Designing a minibinder for a Caballeronia PAS/PAC sensor hybrid histidine kinase

Target sequence: MKKILFVDDSKDTADALCAFGSALGHTCAVAYNGESAVSQAAEDTYDIVFLDLMLPDTDGIAVCLEIRKGRSQSARIIALTGSNELIDKERRCIDAWLLKPPRMDELEQLLL

Starting binder: SPKEELRRLRKQAKETYEERKHEAKNPEEFENMYNMFDSMFDRLEKKDNPEDPEEYVNAAKDILKAFLKLAKQ

This is the structural model for those sequences.
């Protein structure tokens, strides 16, 4: 069982992923913006954070860096991106990247 | 049964996908979106023994609701 935070400003997508993870036996929460994501990650210790990099209020990398300062500092942070163009050397905070929409086999492996 | 209800919801998603795919502005992107949601259904269906059948069915309903909303865009 994992404690998972899904961060996505698309409420429908975030809620579907949360419902899916919960039905598989994980403890799941959602955040629809960066401020909420940082706040929730500071209040609990999450094992995995799925982080949409395009958030309405802030840069997703900034969210990642703030999460690394708190209780969820050891979380596996998986970025969701619409482009594979920005591979990652400059973004050491992120442990893995998935293209949106994520392939289920990639998502499943990260939830194991 | 929870698995029968899941299969019904999954079939509804497939029927909507087949109806709307010819109208999609970006068919490849729409197909990828459908495949993600269908894989969620597939994963739930393959779960051997859901501990909470109501949560299991509600998750399937939420997955369908999300797909149907995106299919209208």
């Amino acid at each position: 069982m994992k404690k998972i935070l899904f961060v996505d400003d698309s409420k429908d997508t975030a809620d579907a992923l949360c419902a899916f993870g919960s039905a598989l036996g994980h403890t799941c929460a959602v955040a629809y913006n960066g401020e909420s994501a940082v706040s929730q990650a500071a209040e609990d210790t999450y094992d995995i954070v799925f982080l949409d990099l395009m958030l309405p209020d802030t840069d997703g990398i900034a969210v990642c860096l703030e999460i690394r300062k708190g209780r969820s500092q050891s979380a596996r942070i998986i970025a969701l991106t619409g482009s594979n163009e920005l591979i990652d050397k400059e973004r050491r905070c992120i442990d893995a990247w998935l293209l949106k929409p994520p392939r289920m086999d990639e998502l499943e492996q990260l939830l194991l | 049964s929870p698995k029968e209800e899941l299969r019904r919801l999954r079939k509804q998603a497939k029927e909507t996908y087949e109806e709307r795919k010819h109208e999609a502005k970006n068919p490849e992107e729409f197909e990828n979106m459908y495949n993600m949601f269908d894989s969620m259904f597939d994963r739930l269906e393959k779960k051997d023994n859901p501990e909470d059948p109501e949560e299991y069915v509600n998750a399937a309903k939420d997955i369908l609701k999300a797909f149907l909303k995106l299919a209208k865009q």

All structures here are computed, and effects on binding are judged from those models rather than measured.

Round 1. Problem: What does the swap R43S, in the binder's helix 2, do to the starting design? Solution: It ranks higher and becomes the current lead. The arginine lies against target F20 and forms a salt bridge with target E108. Serine keeps both partners, now hydrogen-bonding to E108, and binder L44 gains contact with target A23. A short polar side chain may let the helix sit closer.

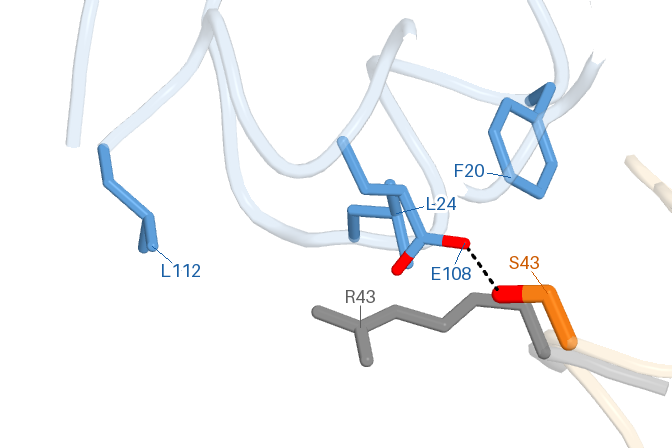
R43S near target F20, L24 and E108, with the old side chain gray, the new one orange and the target's residues blue. These views use one predicted model apiece and draw its polar contacts as dashes; the text counts only contacts that most of the models share.

Round 2. Problem: How does the current lead fare with M36I in helix 2 and E55H in helix 3? Solution: It ranks far lower, and both swaps are dropped. M36 had rested on target P101 and P102, and E55 on target S22, but the variant cannot be placed reliably. Branched isoleucine may fit the prolines less well than flexible methionine, though either swap could be responsible.

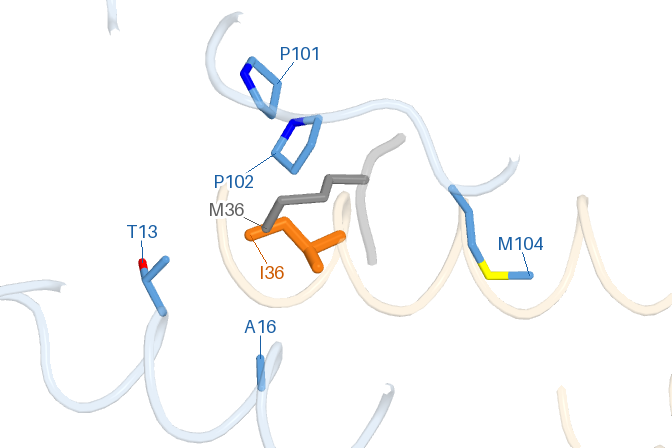
M36I near target T13, P101, P102 and M104.

Round 3. Problem: What follows from M40Y in helix 2? Solution: Binding is predicted to weaken sharply, so the current lead stays. M40 nestles among target A16, L17, F20 and M104, and with tyrosine no dependable complex emerges. This nonpolar patch probably suits a pliable chain better than a rigid ring with a hydroxyl.

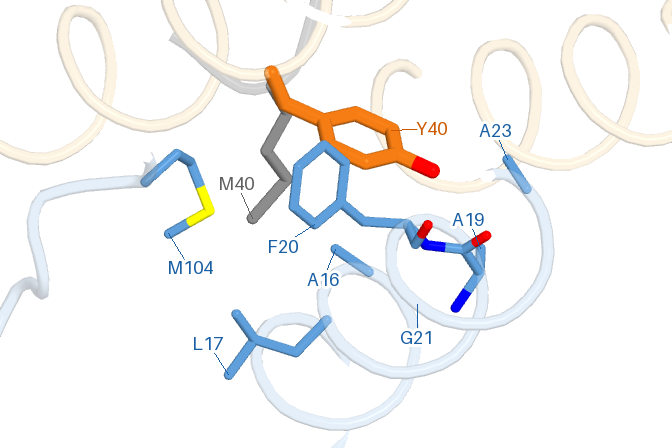
M40Y laid onto the earlier design's pose, near target A16, L17, F20 and M104.

Round 4. Problem: What happens with F37I and S39W in helix 2, K47H in the following loop and I63V in helix 3? Solution: The set ranks far lower and is discarded. Binder F37, S39 and I63 had met target A16, M104 and F20 respectively, while K47 grazed target A23 and L24. The variant's placement is uncertain. Smaller nonpolar side chains could leave gaps and tryptophan could crowd M104, but the causes cannot be separated.

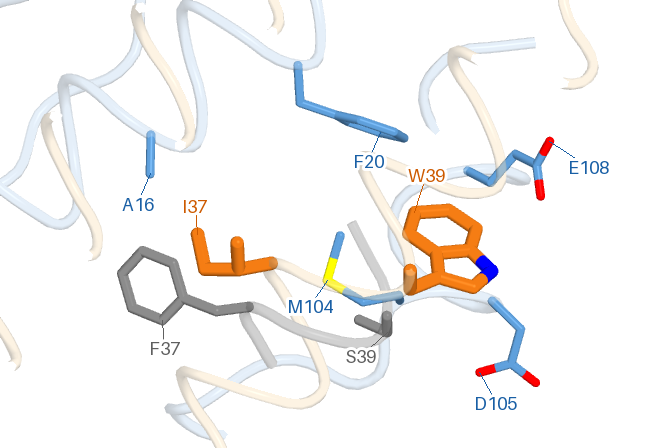
S39W and F37I near target A16, F20 and M104.

Round 5. Problem: How does N58G in helix 3 compare? Solution: It ranks about level with the current lead and is not kept. Neither asparagine nor glycine makes lasting contact with the target, which may explain why losing the side chain matters little.

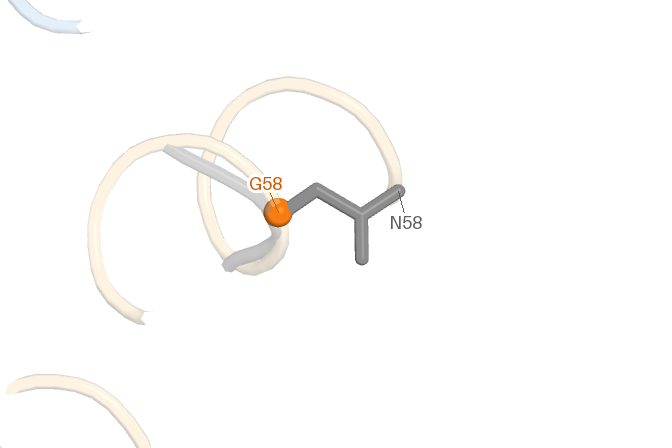
N58G, with no target residue close enough to be drawn.

Round 6. Problem: What is the effect of N32D in helix 2? Solution: The swap is predicted to strengthen binding and joins the current lead. Asparagine and aspartate are similar in shape, and both lie against target P101. The swap adds a negative charge, but the contacts do not explain the gain.

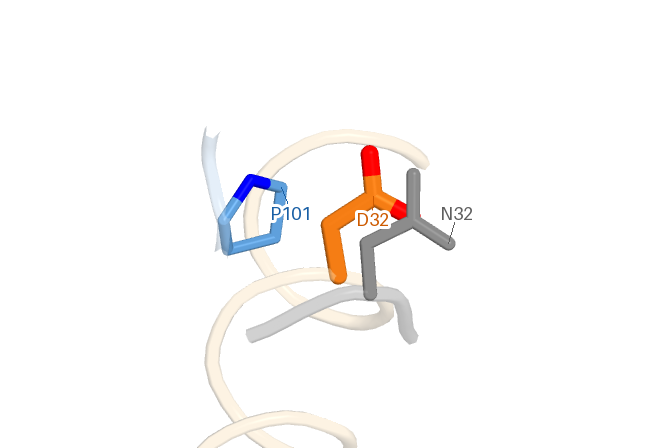
N32D beside target P101.

Round 7. Problem: What comes of F37H in helix 2 with E55H, A59M and D62R in helix 3? Solution: The variant ranks far lower, and none is retained. F37 had covered target A16, and A59 sat against target A19 and A23, while E55 and D62 brushed target S22 and A19. No trustworthy arrangement is found afterward. A more polar ring at 37 or extra bulk against the alanines could each be at fault.

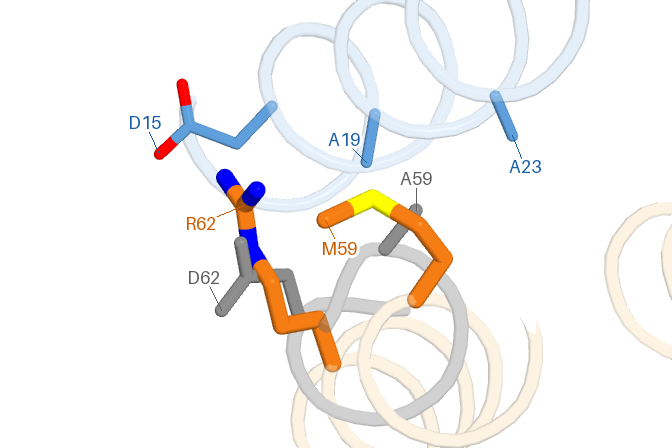
A59M and D62R near target D15, A19 and A23.

Round 8. Problem: Where does L70T, late in helix 3, leave the design? Solution: Predicted binding is essentially unchanged, and the current lead keeps leucine. L70 touches target D12, a contact the shorter threonine loses. A nonpolar side chain beside an acidic residue at the interface's edge apparently contributes little.

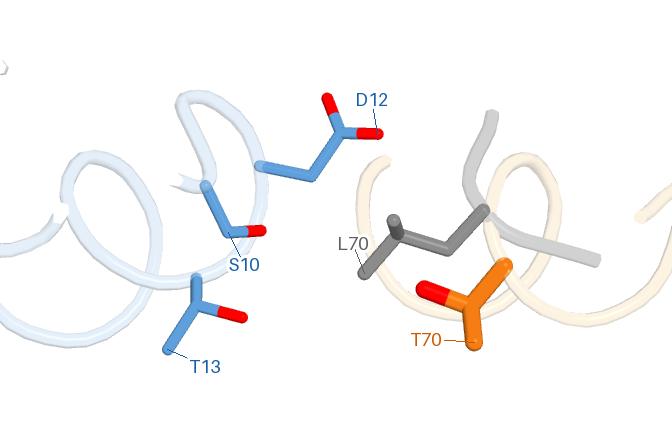
L70T near target S10, D12 and T13.

Round 9. Problem: What do E55D and D62M do in helix 3? Solution: Together they are predicted to weaken binding greatly and are set aside. Position 55 shifts its light touch from target S22 to A23. M62 lies against target D15 and A19, where aspartate only skimmed A19, and binder Y56 gains contact and a backbone hydrogen bond with target A23. However, binder F37 and M40 lose target A16, and L44 loses target A23. The new helix 3 contacts may come at the expense of helix 2's fit.

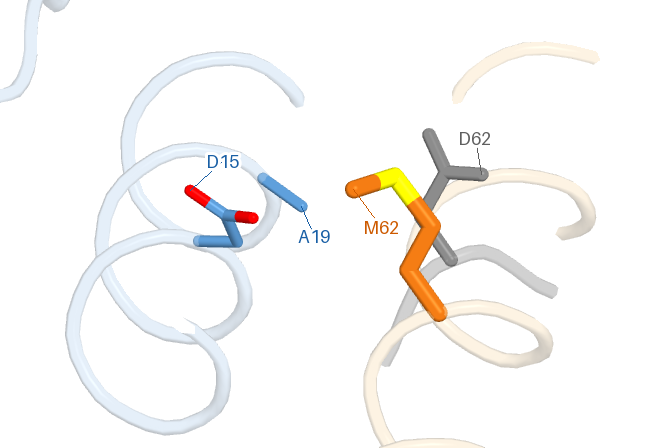
D62M beside target D15 and A19.

Round 10. Problem: How does the design respond to I63P in helix 3? Solution: It ranks far lower, leaving the current lead in place. I63 had pressed against target F20, and the proline variant has no convincing docked position. Proline offers less nonpolar reach and lacks the backbone NH that a helix uses for hydrogen bonding, so both contact and fold may suffer.

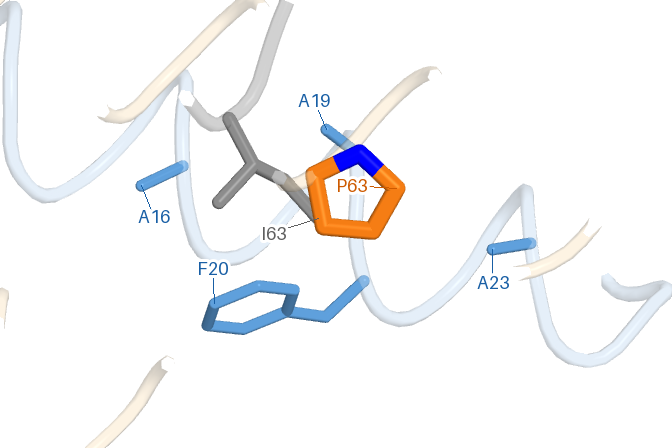
I63P near target A16, A19, F20 and A23.

Round 11. Problem: What results from pairing F37N and M40L in helix 2? Solution: Predicted binding weakens steeply, and neither is kept. F37 and M40 had shared target A16, with M40 also reaching target L17, F20 and M104. The new complex is too uncertain to read. Asparagine removes a nonpolar ring, and leucine may lack methionine's reach, although neither is tested alone.

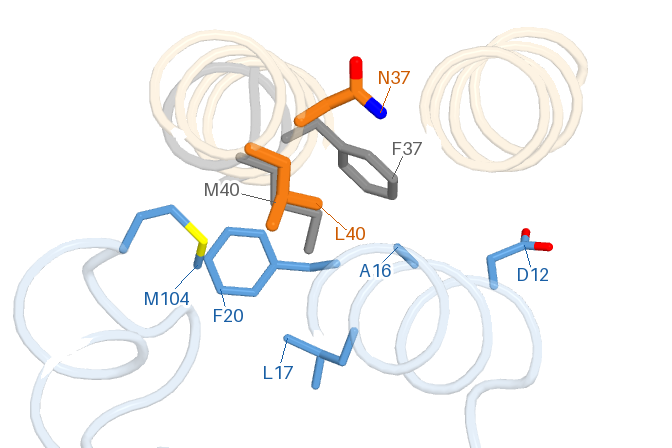
M40L and F37N near target A16, L17, F20 and M104.

Round 12. Problem: What difference does A59G make in helix 3? Solution: The ranking hardly moves, so alanine stays. Without the methyl group, contact with target A19 and A23 becomes faint, and binder D32 loses target P101. Meanwhile binder L44 and K47 settle against target L24, and E55 against target S22. These gains and losses may cancel.

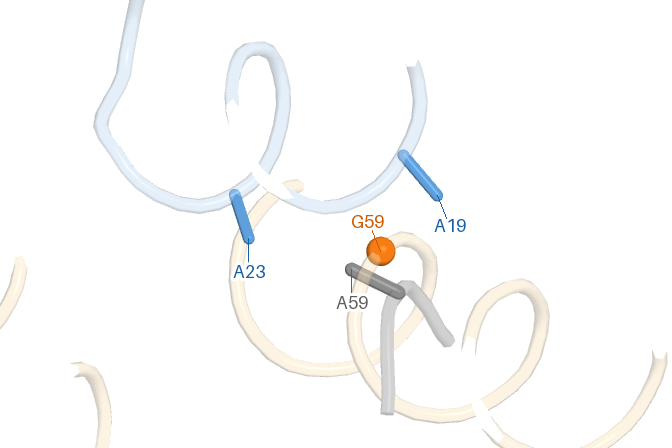
A59G beside target A19 and A23.

Round 13. Problem: How do E55K and Y56F in helix 3 fare? Solution: The pair ranks higher and enters the current lead. E55 only skimmed target S22, and Y56 had no persistent partner. Now K55 hydrogen-bonds to the S22 backbone, and both new residues rest on target A23, which binder L44 releases. Lysine can donate a hydrogen bond to a carbonyl near the end of the target helix, and phenylalanine suits alanine's methyl group. Either or both may supply the gain.

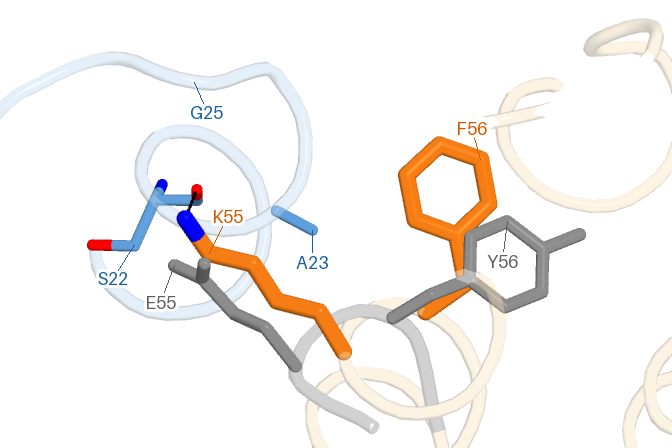
E55K and Y56F near target S22, A23 and G25.

Round 14. Problem: What happens with D32I and M33D in helix 2 plus F56W and I63V in helix 3? Solution: This combination ranks far lower and is dropped. Position 32 still meets target P101, and W56 extends from target A23 to L24. But D33 loses methionine's slight contact with target T13, and V63 no longer reaches target F20. That gap is a plausible cause, as is placing an acid near target D12, but neither is isolated.

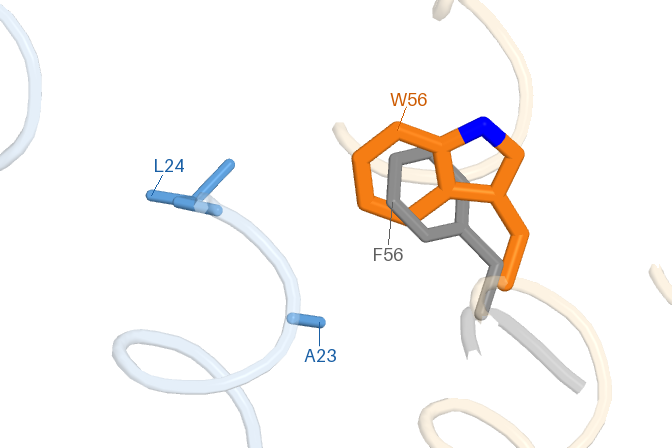
F56W beside target A23 and L24.

Round 15. Problem: What is the effect of S39G in helix 2 with D62K in helix 3? Solution: They are predicted to weaken binding, and the current lead is unchanged. S39 lay against target M104 and hydrogen-bonded to its backbone, whereas glycine only grazes it. K62 makes fuller contact with target A19, binder M33 gains target P101, and K69 forms a salt bridge with target D12. Binder K47 loses its salt bridge with target E108, and L70 loses D12. The missing serine hydroxyl may matter, though both swaps could contribute.

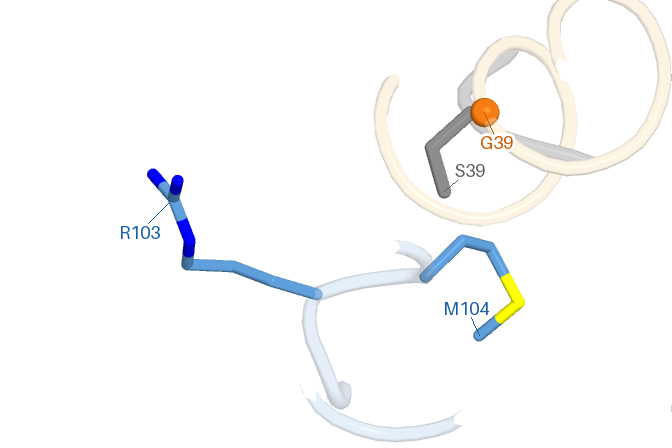
S39G near target R103 and M104.

Round 16. Problem: How does N35I in helix 2 compare with the current lead? Solution: It ranks higher and is carried forward. Asparagine had no regular target partner, while isoleucine lightly touches target R103. So faint a contact is an incomplete explanation, and isoleucine's greater preference for helices may also help.

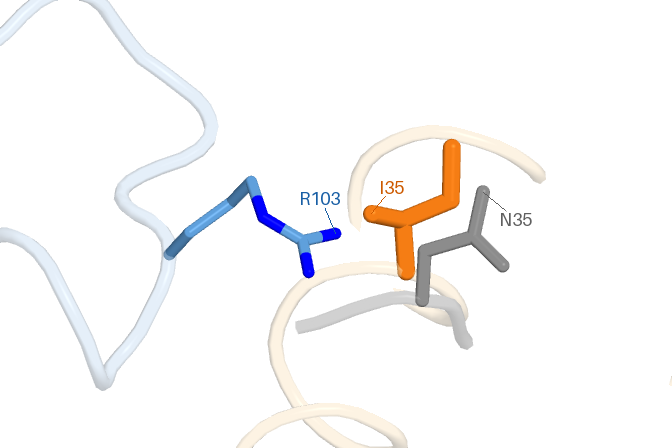
N35I beside target R103.

Round 17. Problem: What do E4D in helix 1 and K61E in helix 3 change? Solution: Predicted binding stays much the same, and neither is adopted. Neither position engages the target before or after, so even a charge reversal seems tolerated here.

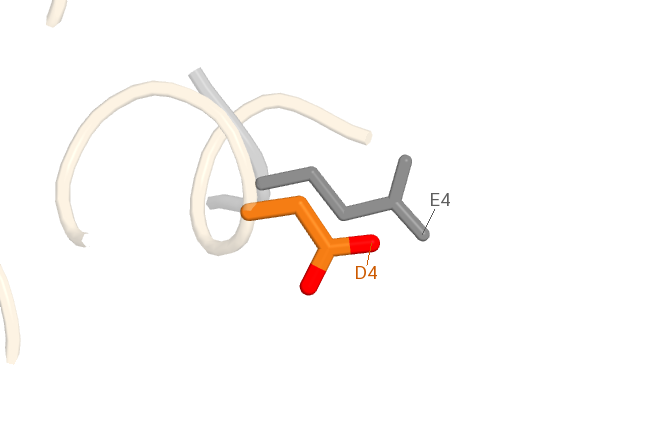
E4D, with no target residue close enough to be drawn.

Round 18. Problem: What comes of L9I in helix 1, A24H in the following loop, D42E in helix 2 and A66I in helix 3? Solution: The set ranks higher and becomes the current lead. Binder positions 9 and 24 remain off the interface. Glutamate, longer than aspartate, reaches target R103 to form a new salt bridge. A66 met only target D12, while I66 also covers target D15 and A16. Binder M33 gains target D12 and T13, and M36 gains target L17, although I63 loses target A16 and K69 loses D12. E42 and I66 are the likeliest contributors, but neither is tested alone.

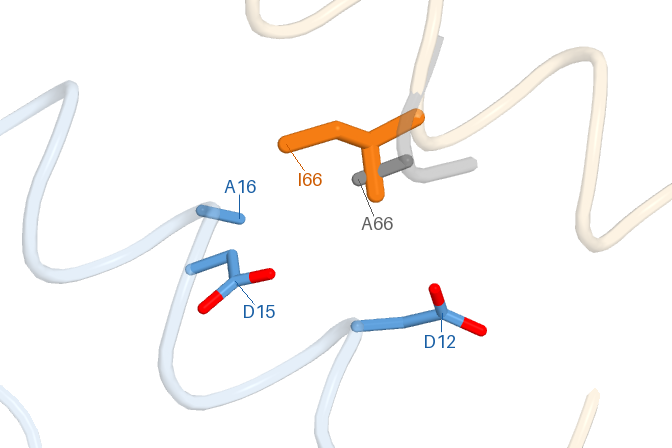
A66I beside target D12, D15 and A16.

The best design overall carries L9I, A24H, N32D, N35I, D42E, R43S, E55K, Y56F and A66I. It ranks far higher than the start, and its interface is predicted with confidence.

Final binder: SPKEELRRIRKQAKETYEERKHEHKNPEEFEDMYIMFDSMFESLEKKDNPEDPEKFVNAAKDILKIFLKLAKQ

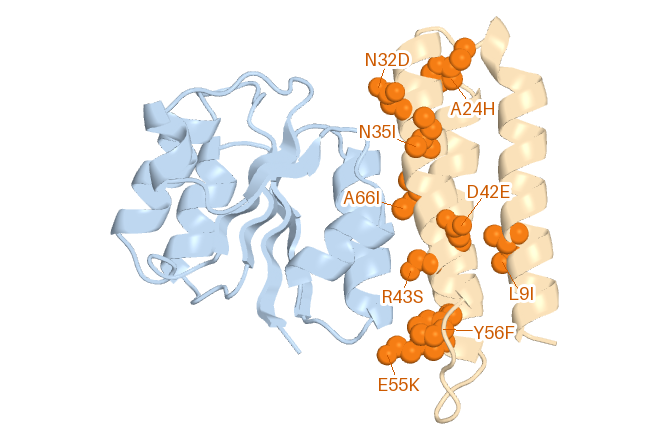
The final complex, with the target pale blue, the binder pale orange and side chains that differ from the start as orange spheres.

The predictions favor a nonpolar core on the binder's helices 2 and 3. Flexible M40 covers target A16, L17, F20 and M104, and M36 spans target T13, L17 and P102. F37 rests on target A16, while L44 and I63 meet target F20. Around this core, the favored design sets I66 against target D12, D15 and A16, F56 against target A23, and D32 and I35 against target P101.

At the rim, the models favor polar side chains of suitable length. Binder S39 hydrogen-bonds to the target M104 backbone and S43 to target E108. E42 pairs with target R103 and K47 with E108, while K55 bonds to the target backbone, at A23 in the final model.

The predictions argue most directly against tyrosine at binder position 40 and proline at 63. Replacing M36, F37, S39 or D62, or shortening I63 to valine, also accompanies lower rankings, though only in combined swaps. The changes tried at binder positions 4, 58, 61 and 70, and glycine at 59, make little predicted difference.